The target is the beta-lactamase hydrolase-like protein phosphatase-like domain-containing protein from Alphaproteobacteria.

Target sequence: MSDFRFVTESLSVSPQVDPADMARAAAQGFVLVINNRPDGEDPGQPSSASVEAAARAAGMDYLHVPVRGGPTPDQVEIMRAAFEAAGGPVLAFCRSGTRSIVTWSIGQALAGVDRETLVAQGYAAGYDLSGVLPA

Starting nanobody, numbered sequentially along the chain: EVQLLESGGGLVQPGGSLRLSCAASGFDDDYYWPSWVRQAPGKGPEWVSGISEYFGTTYYADSVKGRFTISRDNSKNTLYLQMNSLRAEDTAVYYCARQKDGRPGSTFDYRGQGTLVTVSS

The two are predicted to dock like this:
Amino acid sequence: MSDFRFVTESLSVSPQVDPADMARAAAQGFVLVINNRPDGEDPGQPSSASVEAAARAAGMDYLHVPVRGGPTPDQVEIMRAAFEAAGGPVLAFCRSGTRSIVTWSIGQALAGVDRETLVAQGYAAGYDLSGVLPA
Amino acid sequence: EVQLLESGGGLVQPGGSLRLSCAASGFDDDYYWPSWVRQAPGKGPEWVSGISEYFGTTYYADSVKGRFTISRDNSKNTLYLQMNSLRAEDTAVYYCARQKDGRPGSTFDYRGQGTLVTVSS
């Protein structure tokens, strides 16, 4: 069962979700699901298409921004623009949530949010961002 | 499946230099922080250096700062450690590693088989 991990009022991150989790995400008030995981990483991994269908059926918008390793600058900007446009809390996921929170945090750092704030937010969500962000 | 293969170790005199390489394949996205860790005979592992993925920020243990340089070649998916001004206390098996959550010196999810560096007269 996937665990939606609070980062800020605008973002929660999760390990890989199942299509069945989308009704629960919608019930918690999420308005957009972002998938940061390329299709086909593991056997039995739900396809982005199947998660998208479930997310839209539950009334949420959906965006697939597959990140391999670290994000590209274009991917960081796509994520930033999506958060700006969402109008409500976003649920982002990949295999473990790491790529999702890292991509978000890079965008926040480029927008001027201080490193200590982001590291604290990451830590509270179960992620250590200290090695991602410049000192 | 992630595989990490270190190379470039060997026997070198004090004051000498070596360049270690780590070829990565099957890289998994659960882990961002490429790093070097070493283990001297009879001692526990010691984090040596790391590099952040997006910003390219380099980090070093105090014991190697100014002497070692970490770098990365994205086109070859290869991590390097240039070791200069080597000292006897640098003798260790050197591992490239991946950290689960990117913390310097934290628990490592993946580690290669290692490459031996011996610094001796």

All structures and binding outcomes here come from prediction, and none has been measured.

## D30N + F55V

Each mutant is compared with the reference, the best design so far, which at first is the starting nanobody. That design has no reliable placement on the target, so the contacts of its D30 in CDR1 and F55 in CDR2 are unknown. Is D30N + F55V predicted to strengthen or weaken binding?

It is predicted to weaken it, and both swaps are dropped. The mutant cannot be placed reliably either, so the cost could lie in the lost charge, the lost ring or both.

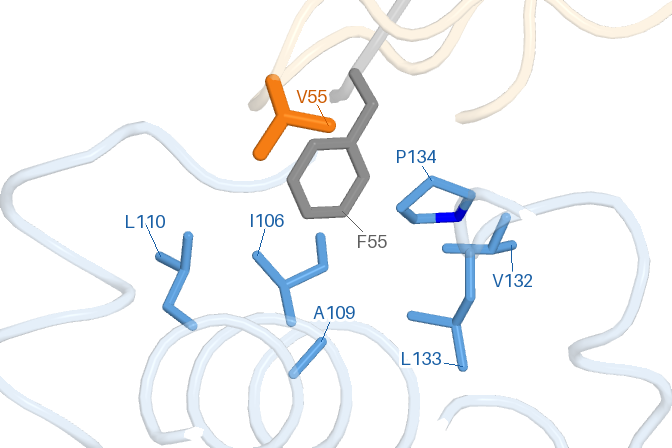
F55V is shown with the old side chain in gray, the new one in orange, and target residues including I106, L110 and L133 in blue. Throughout, dashed lines are the polar contacts of just the one model drawn; the text follows the consensus of the predictions, so the two can differ.

## F55L + R103N

This pair replaces the binder's F55 ring with leucine and removes a positive charge from CDR3, both at sites without known partners. What does F55L + R103N do to the modelled strength of the complex?

It weakens the modelled complex, and the reference stays. Leucine keeps position 55 hydrophobic, but its effect cannot be separated from that of losing the arginine.

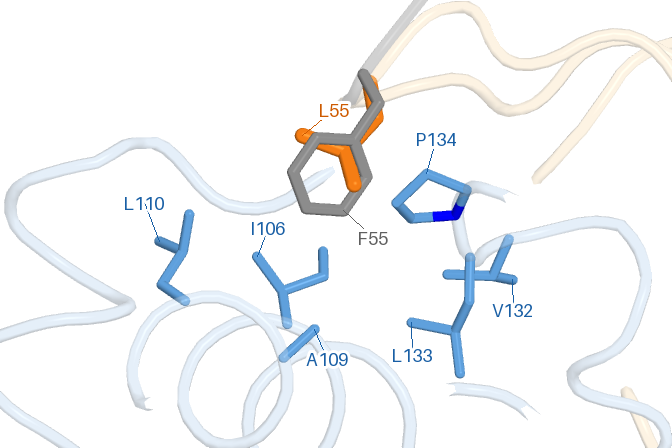
F55L is shown with target residues including I106, A109 and L110.

## F55Y + Y110A

Here the binder's F55 gains a hydroxyl, while Y110 in CDR3 is cut back to a methyl group. Neither has established contacts. Is F55Y + Y110A worth synthesizing if the goal is tighter binding?

No, it is predicted to bind worse. All three mutants that alter F55 have lost ground, though each carries a second swap that could be responsible.

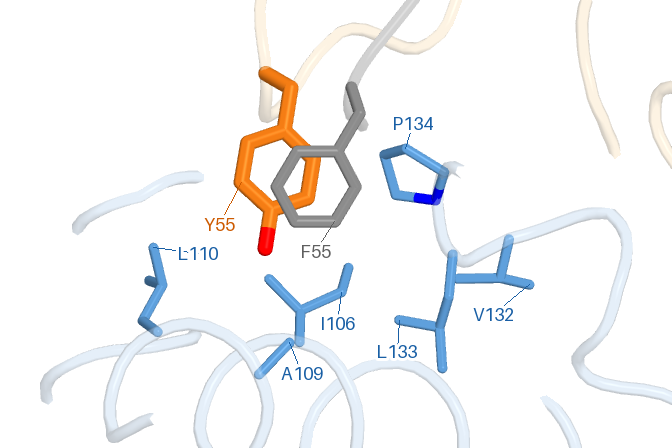
F55Y appears with target residues including L110, L133 and P134.

## D29A

Alanine removes the carboxylate from the binder's D29, a CDR1 residue whose partners are undetermined. Should D29A be expected to strengthen or weaken binding?

It is expected to weaken it, so aspartate stays. The acid may help the loop's shape or its attraction to the target, but no dependable structure shows which.

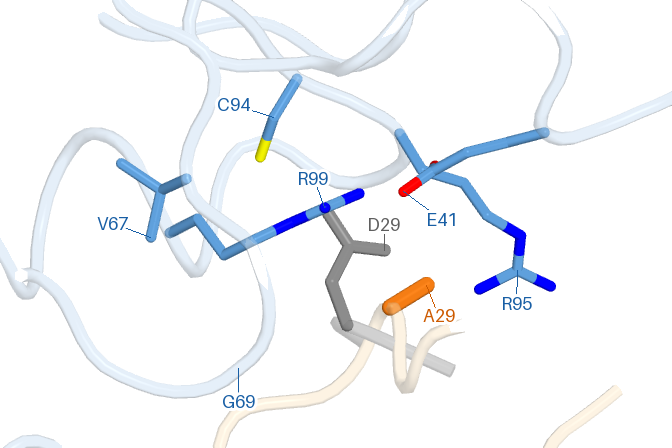
D29A is shown with target residues including E41, R95 and R99.

## D29P

Proline removes the same charge and also restricts the backbone. What does D29P do to the predicted strength of the complex?

Nothing notable happens in the prediction, and the reference is retained. The charge at position 29 therefore seems dispensable in some settings. Perhaps proline's stiffness compensates in a way that alanine cannot.

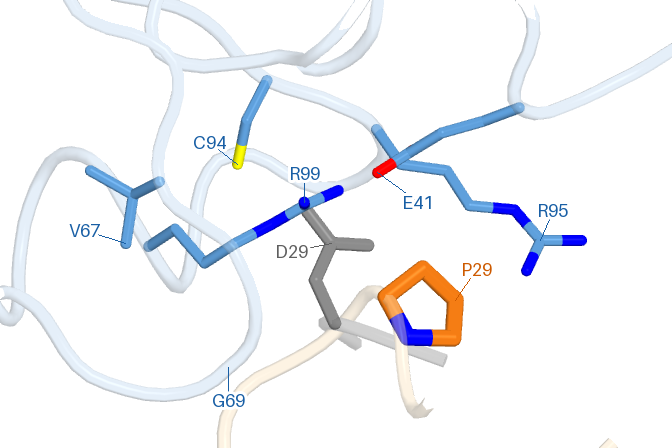
D29P is shown with target residues including E41, G69 and R99.

## D29I + D30E

These neighboring CDR1 aspartates, still without assigned contacts, become a branched hydrophobic residue and a longer acid. Is D29I + D30E worth making for tighter binding?

No, computed binding is worse, and the pair is set aside. Branching at 29 or extra length at 30 might disturb the loop, but the placement is too uncertain to tell.

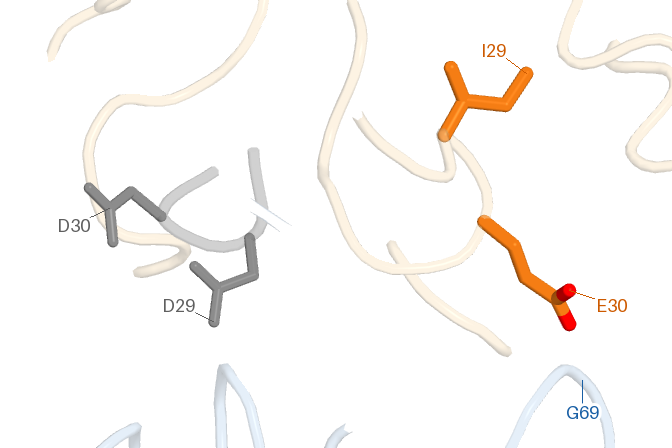
D29I + D30E is shown with target G69, the old binder laid onto the new pose.

## Y54R

The binder's Y54, in CDR2, has no known contacts, and arginine trades its ring for a flexible, positively charged chain. Is Y54R predicted to tighten or loosen binding?

It is predicted to loosen it, and tyrosine stays. This suggests that the position suits an aromatic ring better than a positive charge, though no reliable contacts confirm it.

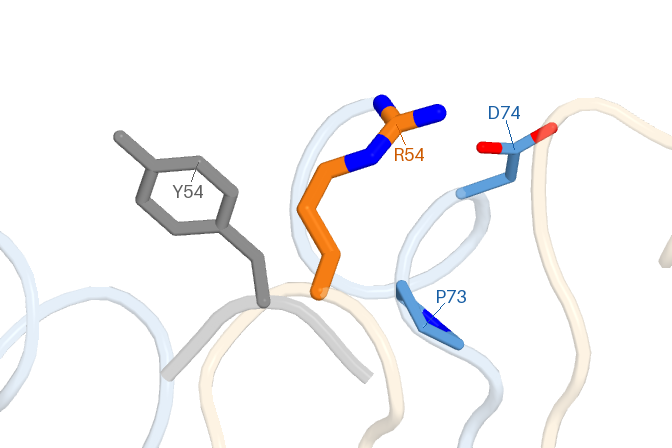
Y54R is shown with target P73 and D74, the old binder laid onto the new pose.

## K100D

This swap reverses the charge of the binder's K100, a CDR3 residue with no identified partner. How does K100D affect the modelled strength of the complex?

The modelled complex weakens, so lysine is kept. Another acid beside the binder's D101 could be unfavorable, but that inference rests on sequence alone.

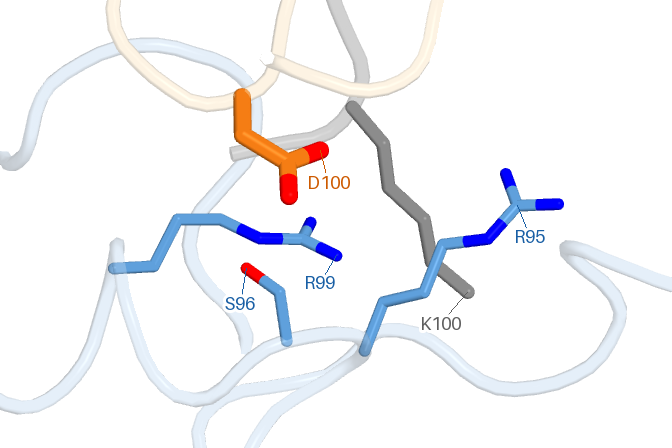
K100D is shown with target R95, S96 and R99, the old binder laid onto the new pose.

## S52F

A bulky ring replaces the binder's small S52 in CDR2, whose contacts are unresolved. Does S52F merit synthesis as a tighter binder?

No, it is expected to bind worse and is discarded. Crowding is a plausible cause, although the mutant has no trustworthy pose in which to check.

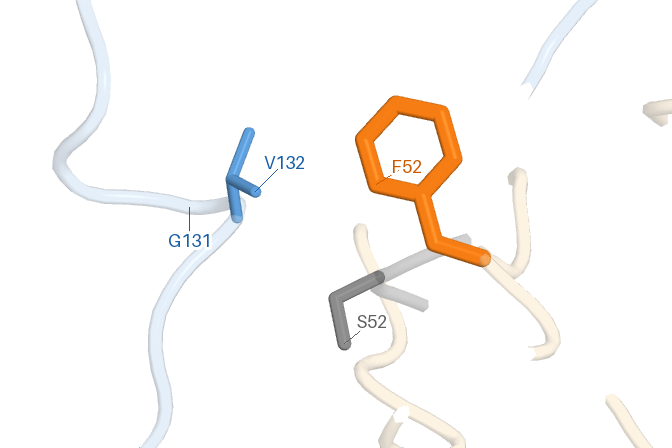
S52F is shown with target G131 and V132.

## D30S

Serine keeps the binder's position 30 polar but removes the charge of an aspartate whose partners are still unknown. Is D30S predicted to strengthen or weaken binding?

It is predicted to weaken it, and D30 remains. Together with the paired swaps to asparagine and glutamate, this hints that both the charge and the length of aspartate matter.

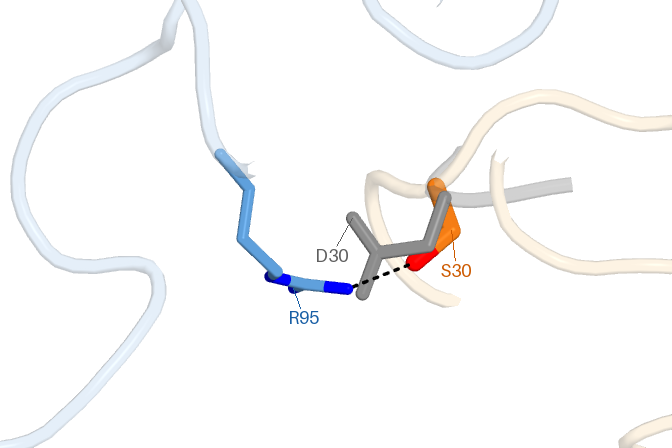
D30S is shown with target R95, the old binder laid onto the new pose.

## F27W

The binder's F27, in CDR1, has no settled contacts, and tryptophan enlarges its aromatic surface. What does F27W do to the computed strength of the complex?

The computed strength falls, and the reference stands. The double ring may fit the loop less well, but there are no dependable contacts to explain the result.

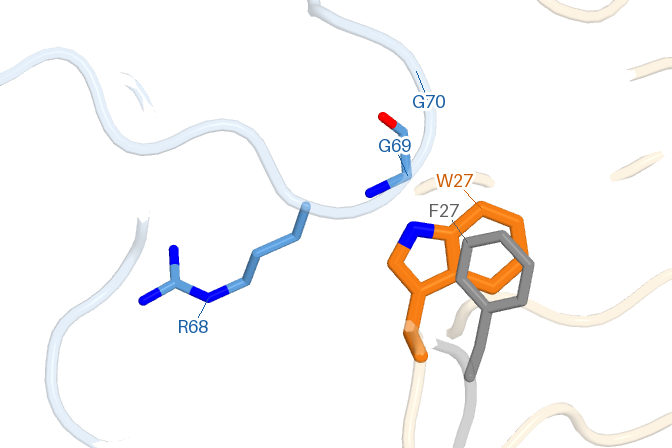
F27W is shown with target R68, G69 and G70.

## E53L + G102L

Leucines replace the binder's acidic E53 in CDR2 and flexible G102 in CDR3, neither of which has known contacts. Is E53L + G102L worth synthesizing for tighter binding?

Yes, very likely: predicted binding is far better, and this mutant becomes the reference. The nanobody now takes a definite position. Its L102 rests against target T98 and D128, with a backbone hydrogen bond to T98 and a backbone-to-backbone one with D128. Its L53 only grazes target G70. Anchoring CDR3 and removing a charge from CDR2 may both help, but this mutant cannot apportion the credit.

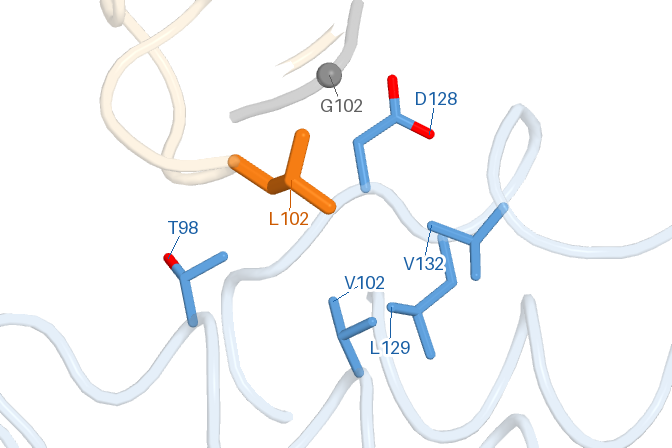
G102L is shown with target residues including T98, V102 and D128, the old binder laid onto the new pose.

## Y31W

In the new reference, Y31 of CDR1 lies against target T98 and V102. Is Y31W predicted to strengthen or weaken binding?

It is predicted to weaken it, so tyrosine stays. W31 merely brushes target G69. The binder's D29 gains contact with target R95, but D30 loses its salt bridge to that arginine, and binder R103 leaves target S96. The larger ring probably fails to fit where tyrosine sits and shifts its neighbors.

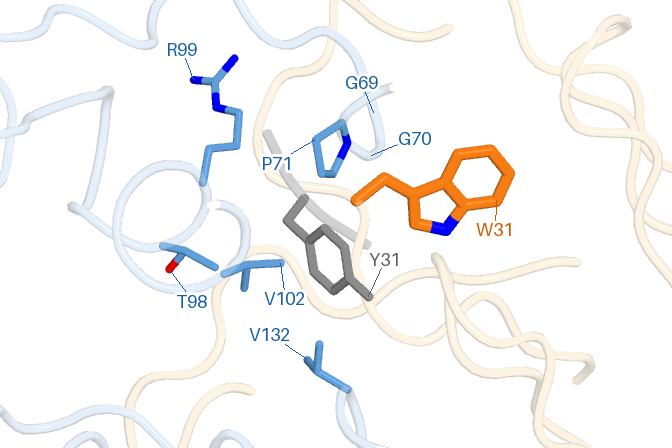
Y31W is shown with target residues including G69, T98 and V102.

## S52N

The binder's S52 makes light contact with target G131 and V132. Asparagine is also polar, but somewhat larger. What does S52N do to the modelled strength of the complex?

It greatly weakens the modelled complex and is dropped. The nanobody can no longer be placed with confidence. Since phenylalanine also did worse here, the likely explanation is that there is room only for a small side chain.

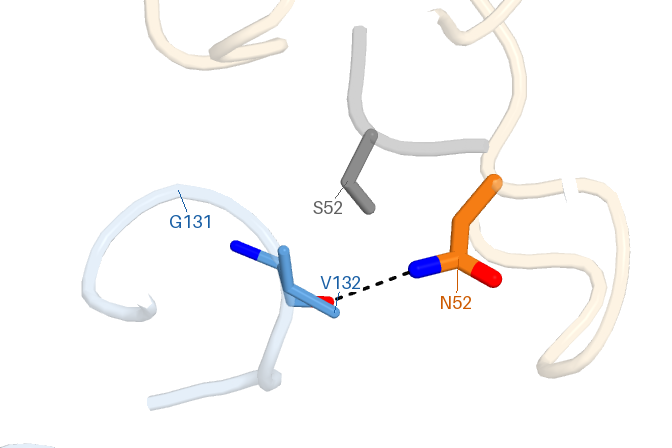
S52N is shown with target G131 and V132.

## W33I

The binder's W33, in CDR1, sits against target G131. Isoleucine is hydrophobic too, but much more compact. Is W33I worth making for tighter binding?

Yes, probably: predicted binding improves, and W33I joins the two leucines in the reference. I33 keeps the contact with G131, and binder F55 now reaches target A109. In exchange, binder Y31 loses its packing with target T98, L102 its hydrogen bond to T98, and R103 its contact with target S96. The smaller residue may let CDR2 settle closer, though the contacts alone do not explain the net gain.

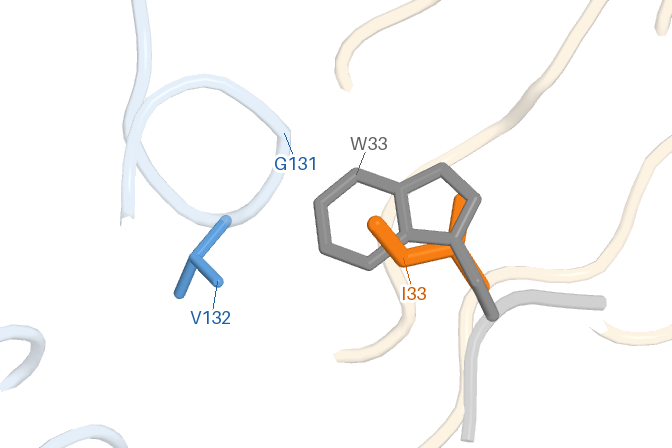
W33I is shown with target G131 and V132.

## L53E

The binder's L53 has only a glancing contact with target G70. This swap restores the original glutamate while keeping I33 and L102. Is L53E expected to strengthen or weaken binding?

It is expected to weaken it greatly, and leucine stays. The mutant has no reliable pose, so I33 and L102 are not enough to hold it. Because leucine touches so little, its value may lie in avoiding a charged group that is costly to withdraw from water.

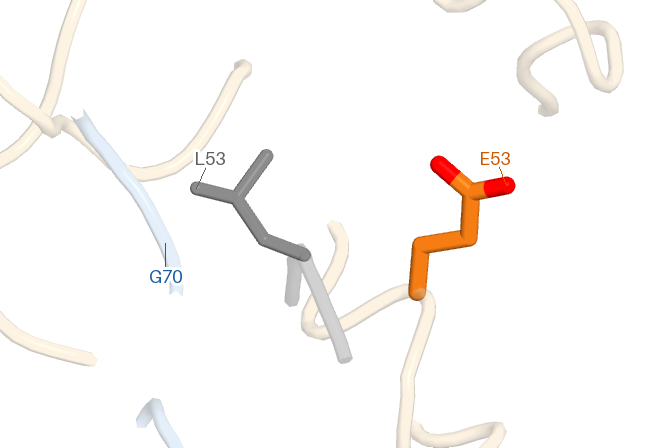
L53E is shown with target G70, the mutant laid onto the earlier design's pose.

## Y31L + Y59H

The binder's Y31 now nestles against target G70, V102 and V132. Its Y59, in CDR2, lies on target G131 and hydrogen bonds to R115 and the backbones of S130 and L133. What does Y31L + Y59H do to the predicted strength of the complex?

Predicted strength drops sharply, and neither swap is kept. L31 only skims target G69 and G70, while H59 retains the G131 contact without the hydrogen bonds. New contacts, from binder Y32 to target T98 and R99 and from binder D101 to target S96, do not compensate. Lost packing at position 31 is a plausible cause, as with Y31W, but histidine may contribute too.

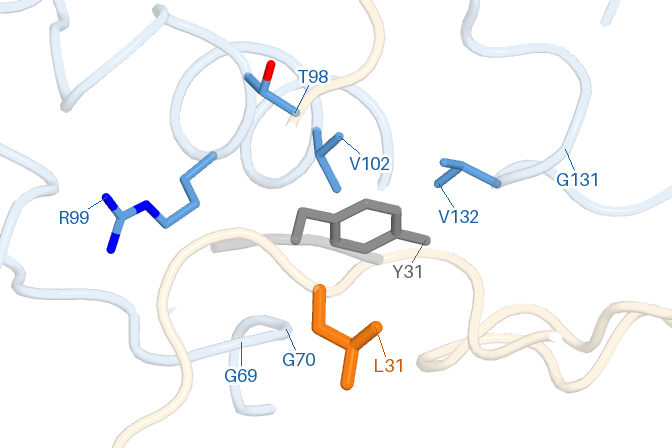
Y31L is shown with target residues including G70, V102 and V132.

## Y59F

Phenylalanine removes only the hydroxyl from the binder's Y59, which rests on target G131 and hydrogen bonds to R115, S130 and L133. Is Y59F worth synthesizing if the goal is tighter binding?

Yes, it is predicted to bind better and becomes the reference. F59 stays on G131 without the hydrogen bonds, while binder T57 gains contact with target A135 and binder P104 with target Y123. Those bonds may not have repaid the cost of taking the hydroxyl out of water. Their loss alone is therefore unlikely to explain Y31L + Y59H.

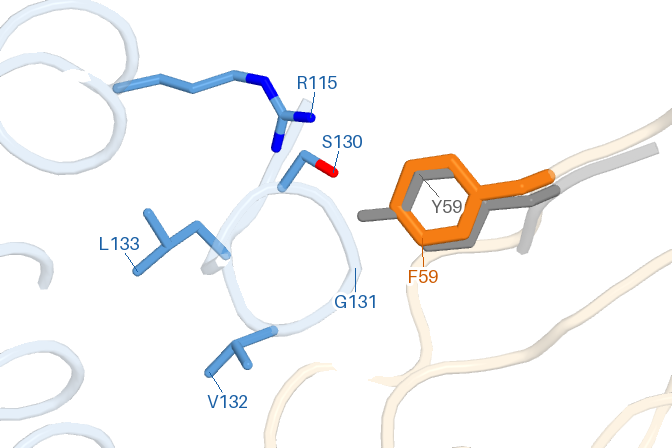
Y59F is shown with target residues including R115, S130, G131 and L133.

## The resulting design

The best design overall carries W33I + E53L + Y59F + G102L. It is predicted to bind far better than the starting nanobody, and its interface is modelled with confidence.

Final sequence: EVQLLESGGGLVQPGGSLRLSCAASGFDDDYYIPSWVRQAPGKGPEWVSGISLYFGTTFYADSVKGRFTISRDNSKNTLYLQMNSLRAEDTAVYYCARQKDLRPGSTFDYRGQGTLVTVSS

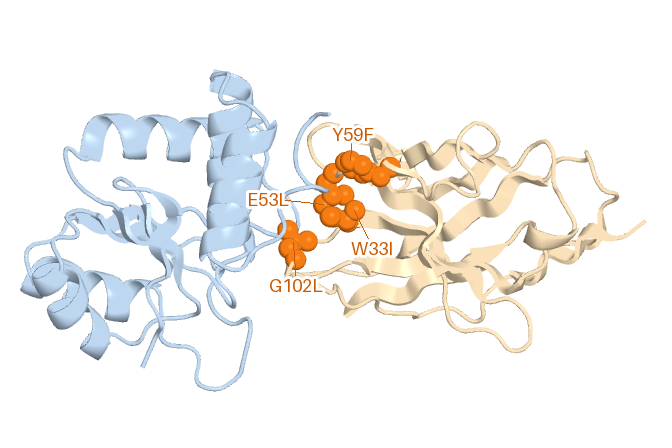
The whole final complex is shown with the target in pale blue, the binder in pale orange, and the side chains that differ from the start as orange spheres.

## What this target wants from a binder

The predictions favor aromatic CDR2 residues over the target's hydrophobic surface. Binder Y54 covers target P73, V76, I106 and L110, while F55 covers I106, A109, L110, L133 and P134. Binder T57 adds a hydrogen bond to the backbone of target L133. Around target G131 and V132, the models prefer a small serine at binder position 52, a compact hydrophobic residue at 33 and a ring without a hydroxyl at 59.

In CDR1, they favor F27 against target R68, a tyrosine at 31 against target G70, V102 and V132, and an aspartate at 30 for salt bridges to target R95 and R99. Binder D29 makes backbone hydrogen bonds with target G69 and R99 but lies near the like-charged E41, and no replacement tried improves on it.

In CDR3, the favored design hydrogen bonds through backbone, pairing D101 with target T98 and L102 with target D128. L102 also rests on T98, and P104 meets target Y123 and G126, although the benefit of leucine at 102 is never tested alone.

The predictions argue most strongly against glutamate in place of leucine at 53 and against extra bulk at 52. They also disfavor tryptophan at 27, 31 or 33, serine at 30, arginine at 54 and aspartate at 100. Overall, they appear to reward close fit and well-placed charge more than larger side chains or additional hydrogen bonds.